A methionine set in a strand, with an arginine just before it and a helix alongside, marks the site studied here on the bacterial cobalamin biosynthesis protein CbiX. The binder was a nanobody, numbered sequentially along its chain. Every structure and every effect on binding came from computational prediction rather than measurement.

Target: MARALIIVDHGSRRPEAHAHLLWIAEQVRQRAPELGVYVAHMELAEPSIDTAIDSCVKDGASEIQVHPLFLVPGHHLTQDIPALIQRSSERHPGVRIRMTDAVGSVADLADLILRTL

Starting nanobody: QVQLVESGGGSVQAGGSLRLSCAASGYTSSSYANGWFRQAPGKEREGVAALTPGGSKSYYADSVKGRFTVSLDNAKNTVYLQMNSLKPEDTALYYCAAGRVFGVAARDAEDYDYWGQGTQVTVSA

The two are predicted to dock like this:
Amino acid sequence: MARALIIVDHGSRRPEAHAHLLWIAEQVRQRAPELGVYVAHMELAEPSIDTAIDSCVKDGASEIQVHPLFLVPGHHLTQDIPALIQRSSERHPGVRIRMTDAVGSVADLADLILRTL
Amino acid sequence: QVQLVESGGGSVQAGGSLRLSCAASGYTSSSYANGWFRQAPGKEREGVAALTPGGSKSYYADSVKGRFTVSLDNAKNTVYLQMNSLKPEDTALYYCAAGRVFGVAARDAEDYDYWGQGTQVTVSA
């Protein structure tokens, strides 16, 4: 598999939160079956972003996109996630890694909200 | 709003030096990769130098290695390209760019998110 997506949330000790992230990942996988879909957490749960990137590379990914599943910009988006990705990329110098916009930053978020009415 | 503004271009004789500056606003430069690209007339745009997020590693095109140095001044939020031993082949429009790119992606223009307007460098024989 050449392309991977890592969906990243804050992390939680609650099993329900982990299960929900896995459900989101499966919904994405069904819509893009050629894409390797992985999950990761900033804290409190496994795997970490570092571990997820290592797994992508071990599974043969040459391109990785890291998607922050956050509603608002903050320290994680501007500092923490970029720093983690930078350190991981140094272990995988031939791999192309990008960070996407966070889910909360996309213009279509308003459309998604309206569809829940 | 992210903005990048280049300065420091101009005309110089072969063997001379120039220092390009890229003043960044609307983001902290150390959180992004910072790249310099150039485009000569009739040629495709090419990567010249890049600095990884956090500034810990730099990349250079083979044609400029040992002559050009990319650096970041965090206090001024400004990225520099020091160009020494300039050759006529370095004549081009130089752009700075910033993006959320890592590893080998930092070398490719297509992955960068934000671009300056460009500054002309002309090197005469």

Initially, the nanobody's CDR3 loop ran along the target's Arg96 to Asp101, while CDR1 and CDR2 met the helix at Thr78 and Gln86. Each round altered the best design so far, the incumbent. Changed residues always belong to the nanobody.

## Round 1: Ala105Val

Ala105, in CDR3, rested against the target's Arg96. Replacing it with valine was computed to be highly favorable, and the variant became the incumbent. Valine made no stable contact itself. Instead, the nanobody's Ser31 and Tyr32 met the target's Pro82, and Tyr32 hydrogen-bonded to the Thr78 backbone. The nanobody's Thr52 left Gln86, Asp108 lost its salt bridge to Arg96, and Asp111 lost its bridge to Arg98. The branched side chain may have acted indirectly, by reseating the loops.

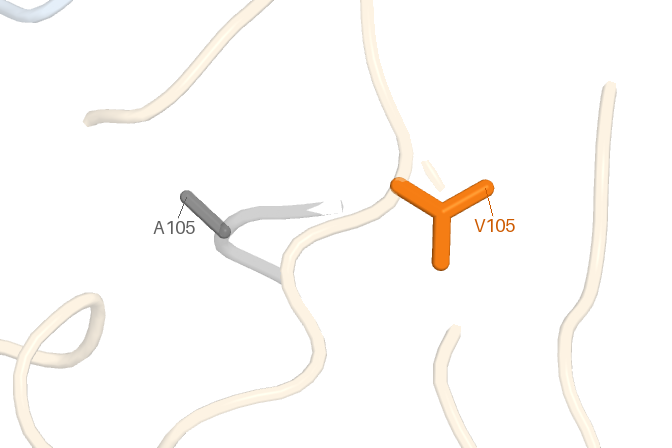
Ala105Val, with the old binder overlaid on the new pose (old side chain gray, new orange, and target residues blue, though none is near enough to appear here). These views use one predicted model apiece and draw its polar contacts as dashes; only those that persist from model to model count as bonds in the text.

## Round 2: Arg100Ile

Arg100, in CDR3, lay against the target's Met99, hydrogen-bonded to the backbone of Met99 and Thr100, and formed a salt bridge with Asp101, despite the like charge of Arg98 nearby. Isoleucine was computed to be strongly unfavorable, leaving no reliable pose. A hydrocarbon side chain cannot supply arginine's charge or hydrogen bonds, which probably explains the loss.

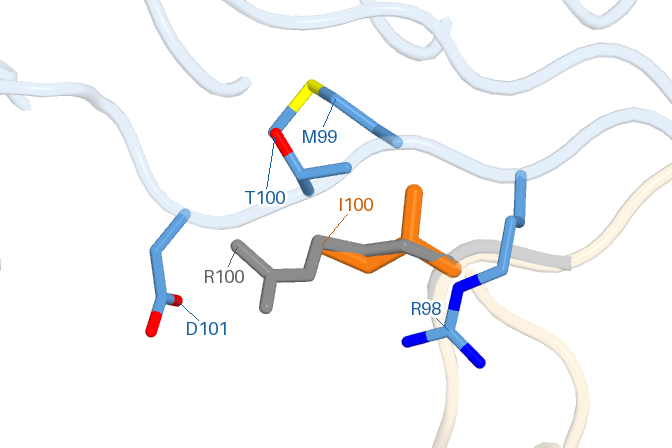
Arg100Ile beside the target's Arg98, Met99, Thr100 and Asp101.

## Round 3: Gly54Ile

Gly54, in CDR2, only grazed the target's Gln86. Isoleucine here was computed to be very unfavorable, and the complex could not be placed with confidence. So faint a contact explains little, though the loop may need glycine's small size or backbone freedom.

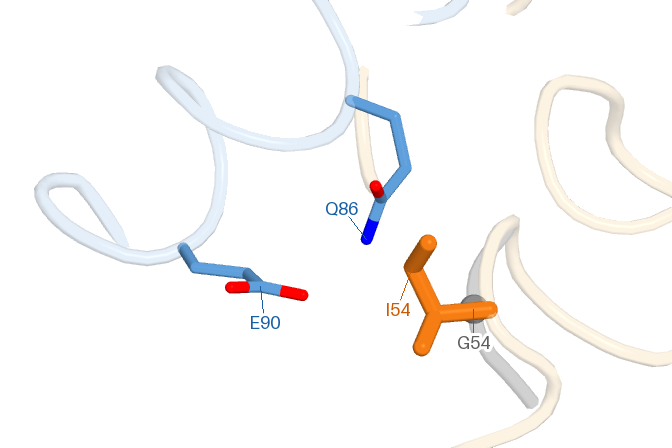
Gly54Ile, overlaid on the earlier pose, near the target's Gln86 and Glu90.

## Round 4: Ser31Asp/Phe102Met

Ser31, in CDR1, sat against the target's Pro82 and Ala83. Phe102, in CDR3, nestled among Pro82, Ile85, Gln86 and Ile97, pairing its backbone with that of Ile97. The combination was computed to be highly unfavorable, with no dependable pose. Either losing the ring or placing a charge by the helix could have been responsible.

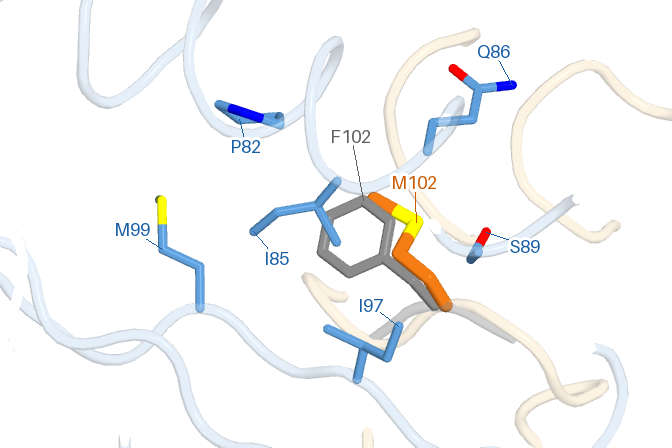
Phe102Met among the target's Pro82, Ile85, Gln86 and Ile97.

## Round 5: Asp111Arg

Asp111, in CDR3, formed a salt bridge with the target's Arg96. Reversing its charge was computed to be strongly unfavorable, and the pose became uncertain. Attraction had presumably given way to repulsion from the strand's arginines.

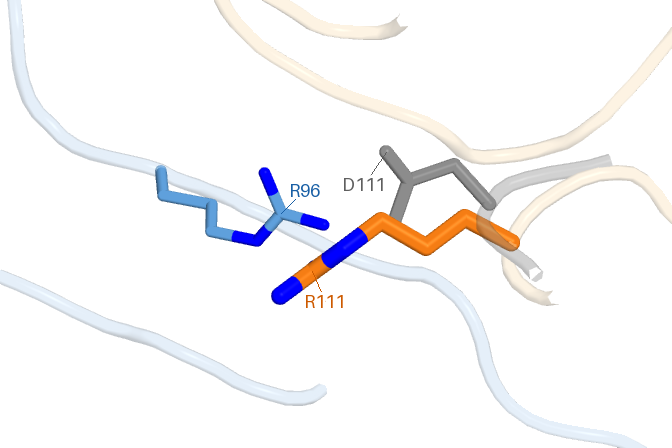
Asp111Arg, overlaid on the earlier pose, beside the target's Arg96.

## Round 6: Arg100Asn

Asparagine replaced the arginine that engaged the target's Met99, Thr100 and Asp101. This was computed to be very unfavorable and yielded no credible pose. Since isoleucine and the polar asparagine fared alike, arginine's reach and positive charge seemed to be what mattered.

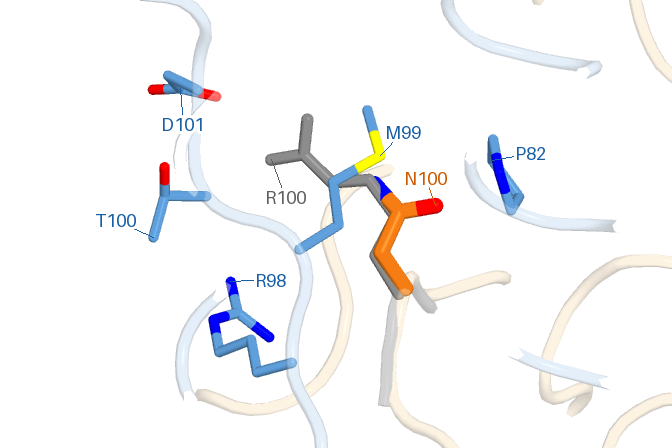
Arg100Asn near the target's Arg98, Met99, Thr100 and Asp101.

## Round 7: Ser31Asp/Asp113His

Ser31 adjoined the target's Pro82 and Ala83, while Asp113, in CDR3, formed a salt bridge with Arg98. Together the changes were computed to be strongly unfavorable. Asp31 kept serine's contacts, but His113 merely brushed the target's Asp101, and the nanobody's Arg100 no longer lay near Arg98. The missing salt bridge was a plausible cause, although Asp31 could not be cleared.

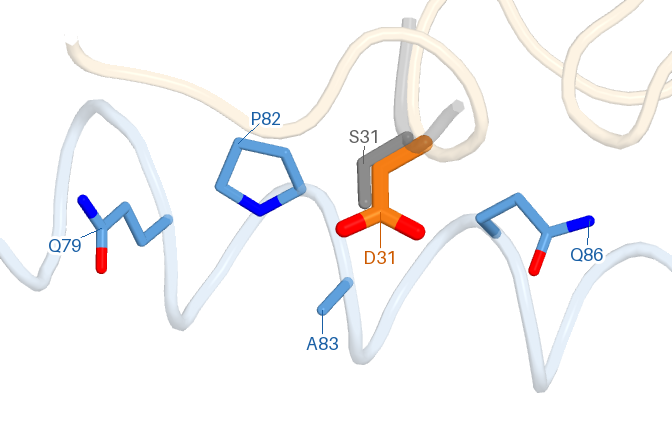
Ser31Asp near the target's Gln79, Pro82, Ala83 and Gln86.

## Round 8: Arg100Asn/Val104Arg

Arg100 held the target's Met99 to Asp101, and Val104, also in CDR3, leaned on Gly94 and Arg96. The pair was computed to be highly unfavorable, without a trustworthy pose. Arg100Asn had done as much alone, so the effect of Val104Arg remained unknown.

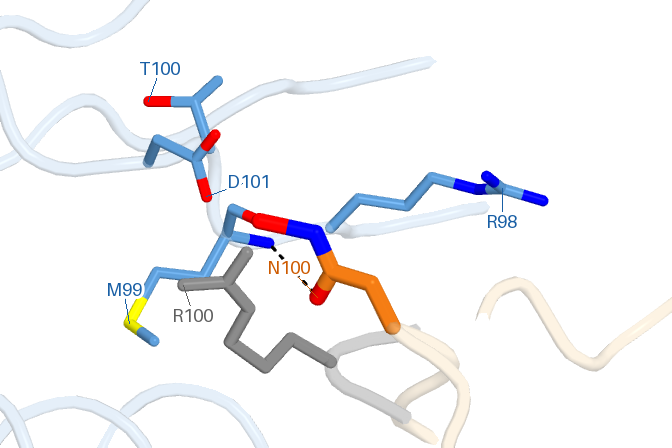
Arg100Asn beside the target's Arg98 to Asp101.

## Round 9: Gly54Asp/Asp111Ala

Gly54 skimmed the target's Gln86, and Asp111 paired with Arg96. Changing both was computed to be very unfavorable, and no arrangement was predicted with confidence. Alanine could not keep the salt bridge, but each position had already proved sensitive, so either change might have sufficed.

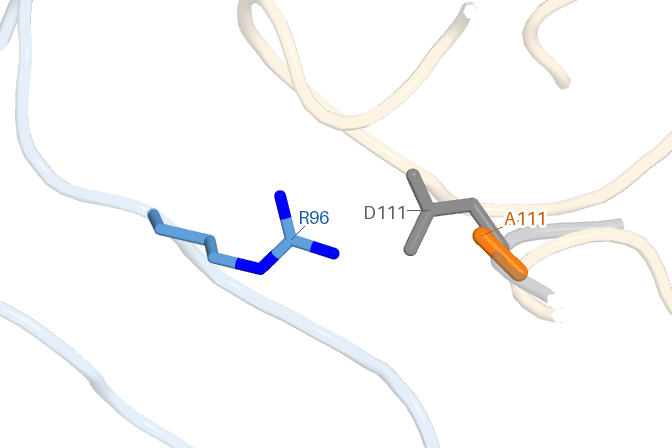
Asp111Ala, overlaid on the earlier pose, next to the target's Arg96.

## Round 10: Gly26Thr

Gly26, in CDR1, lightly touched the target's Thr78 and Gln79. Threonine was computed to be essentially neutral, and the incumbent stayed. The new residue hydrogen-bonded to Thr78 through its backbone, suggesting that the side chain was accommodated but added little.

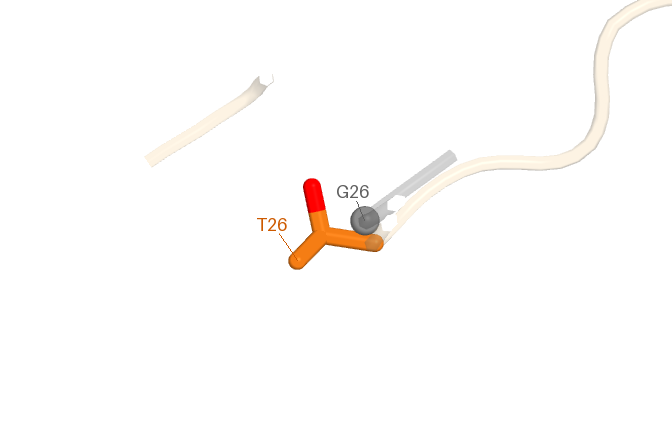
Gly26Thr, with no target residue near enough to be drawn.

## Round 11: Pro53Val/Phe102Trp

Pro53, in CDR2, pressed on the target's Gln86, while Phe102 lay between the helix and Ile97. This pairing was computed to be unfavorable. Val53 retained Gln86, and Trp102 kept phenylalanine's contacts while reaching Arg98 and Met99. However, the nanobody's Val101 lost Arg96 and its Val104 lost Gly94. The larger ring may have displaced CDR3, though valine's share was not separable.

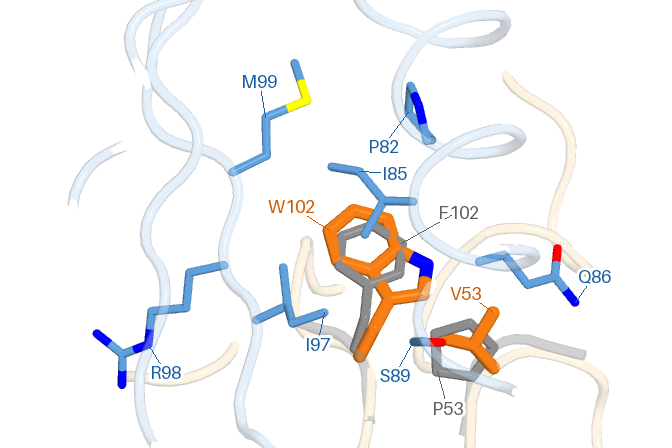
Pro53Val/Phe102Trp, with the target's Pro82, Ile85, Gln86 and Ile97 to Met99.

## Round 12: Ser30Arg/Phe102Tyr

Ser30, in CDR1, had only glancing contact with the target's Gln86, whereas Phe102 met Pro82, Ile85, Gln86 and Ile97. The changes were computed to be favorable, and both were carried forward. Arg30 remained marginal, and Tyr102 kept the ring's contacts except with Pro82. The nanobody's Arg100 lost a hydrogen bond to the Met99 backbone but kept its main-chain pairing, and its Val101 eased off Arg96. These contacts did not explain the gain, and neither change could be credited alone.

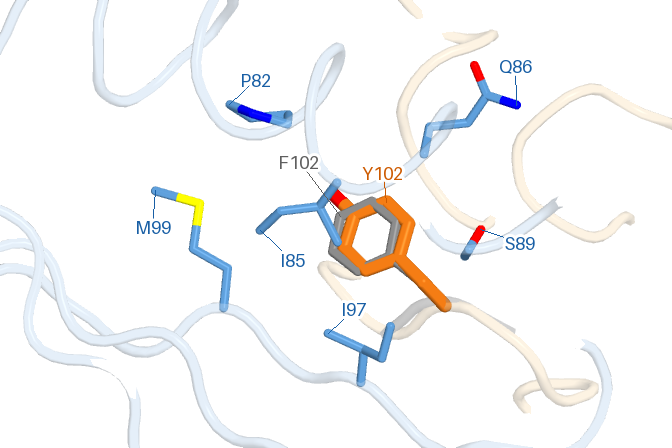
Phe102Tyr among the target's Pro82, Ile85, Gln86 and Ile97.

## Round 13: Tyr27Trp/Pro53Lys

Tyr27, in CDR1, brushed the target's Thr78 and Gln79, and Pro53 rested on Gln86. The double change was computed to be strongly unfavorable, giving no reliable pose. Both replacements were larger, and either might have crowded the helix.

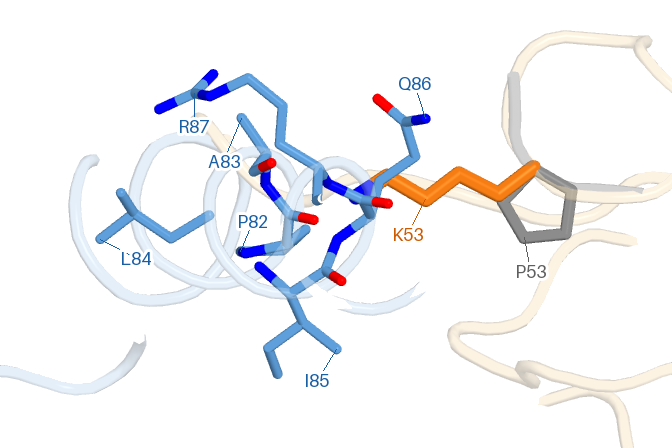
Pro53Lys, overlaid on the earlier pose, by the target's Pro82 to Arg87.

## Round 14: Gly26Ala/Ser31Glu

Gly26 now hydrogen-bonded through its backbone to the target's Thr78, and Ser31 lay against Pro82 and Ala83. The result was computed to be highly unfavorable. Ala26 had no lasting contact, and Glu31 only skirted Leu77, Thr78 and Pro82. The nanobody's Tyr32 lost Thr78 and Pro82, and Pro53 lost Gln86, although its Glu110 gained a backbone hydrogen bond to Arg98. Given the earlier tolerance of Thr26, the long, charged glutamate was the likelier, though unproven, cause.

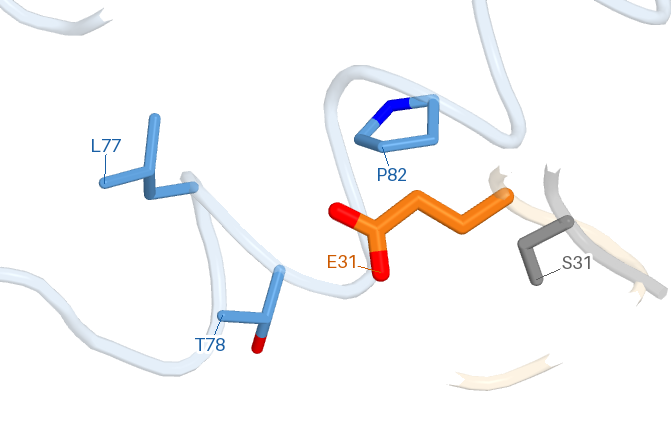
Ser31Glu, with the old binder overlaid on the new pose, near the target's Leu77, Thr78 and Pro82.

## Round 15: Pro53Ala

Alanine alone replaced the proline lying against the target's Gln86. The change was computed to be favorable and joined the incumbent. Ala53 scarcely reached Gln86, so the benefit perhaps came from reduced crowding or a freer CDR2 backbone.

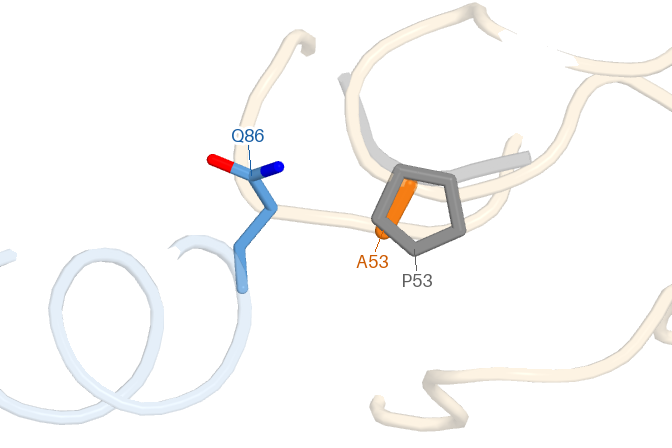
Pro53Ala beside the target's Gln86.

## Round 16: Val101Tyr

Val101, in CDR3, grazed the target's Arg96, Ile97 and Arg98. Tyrosine was computed to be very unfavorable. It hydrogen-bonded to Arg96 and lay against Arg96 and Arg98, but the nanobody's Gly103 lost its backbone pairing with Gly94. The added bulk probably disturbed the loop's fit along the strand.

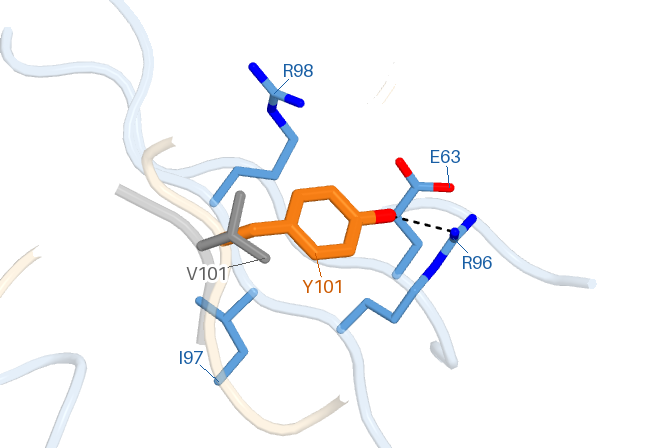
Val101Tyr with the target's Glu63, Arg96, Ile97 and Arg98.

## Round 17: Gly26Pro/Asp113Thr

Gly26 made its backbone hydrogen bond to the target's Thr78, and Asp113 its salt bridge to Arg98. Replacing both was computed to be strongly unfavorable. Neither new residue held a steady contact. The nanobody's Ser31 left Pro82 and Ala83, and Tyr32 lost its bond to Thr78, while Ala53 gained a backbone hydrogen bond to Gln86. Proline restricts the backbone and threonine lacks a charge, so either could have contributed.

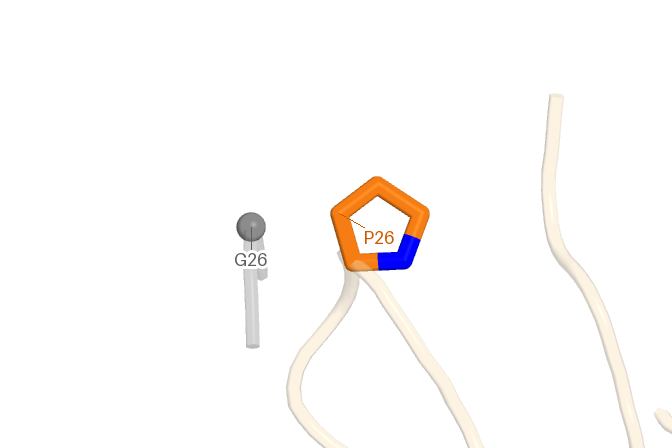
Gly26Pro, with no target residue near enough to be drawn.

## The resulting design

The best design, from round 15, carried Ser30Arg/Pro53Ala/Phe102Tyr/Ala105Val. Its interface was predicted with confidence, and it was computed to be far more favorable than the start.

Final nanobody: QVQLVESGGGSVQAGGSLRLSCAASGYTSRSYANGWFRQAPGKEREGVAALTAGGSKSYYADSVKGRFTVSLDNAKNTVYLQMNSLKPEDTALYYCAAGRVYGVVARDAEDYDYWGQGTQVTVSA

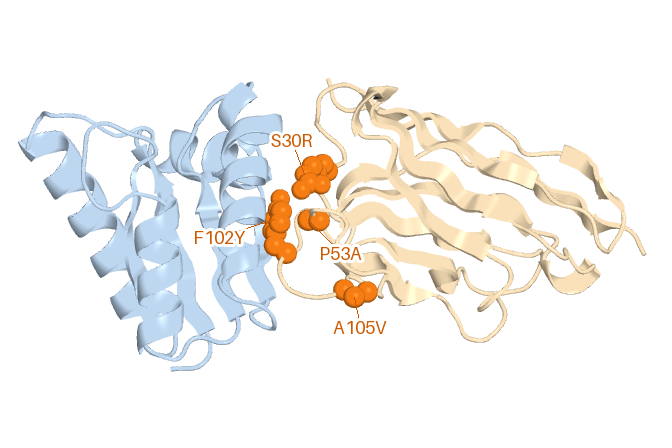
The final complex, with the target pale blue, the nanobody pale orange and side chains differing from the start as orange spheres.

The predictions favored a CDR3 whose backbone paired with the target's Gly94, Ile97 and Met99, supported by complementary charges. The nanobody's position 100 called for arginine, reaching the target's Asp101, while aspartates at 111 and 113 met Arg96 and Arg98. Position 102 suited a single aromatic ring against the target's Ile85, Gln86 and Ile97, with tyrosine adopted only alongside Arg30. Valine served at 101 and 104, and at 105 it helped without steady target contact.

Along the target's helix, the predictions favored Tyr32 against Thr78 and Pro82, with small nanobody residues nearby: Ser31, Ala53 and Gly54. They argued against removing the charge at 100, reversing it at 111, or adding bulk at 54 or 101. Acids at 31, loss of Asp113 and tryptophan at 102 were also suspect, though tested only in combination. Extra contacts were of no predicted benefit when they came at the cost of the loop's fit along the strand.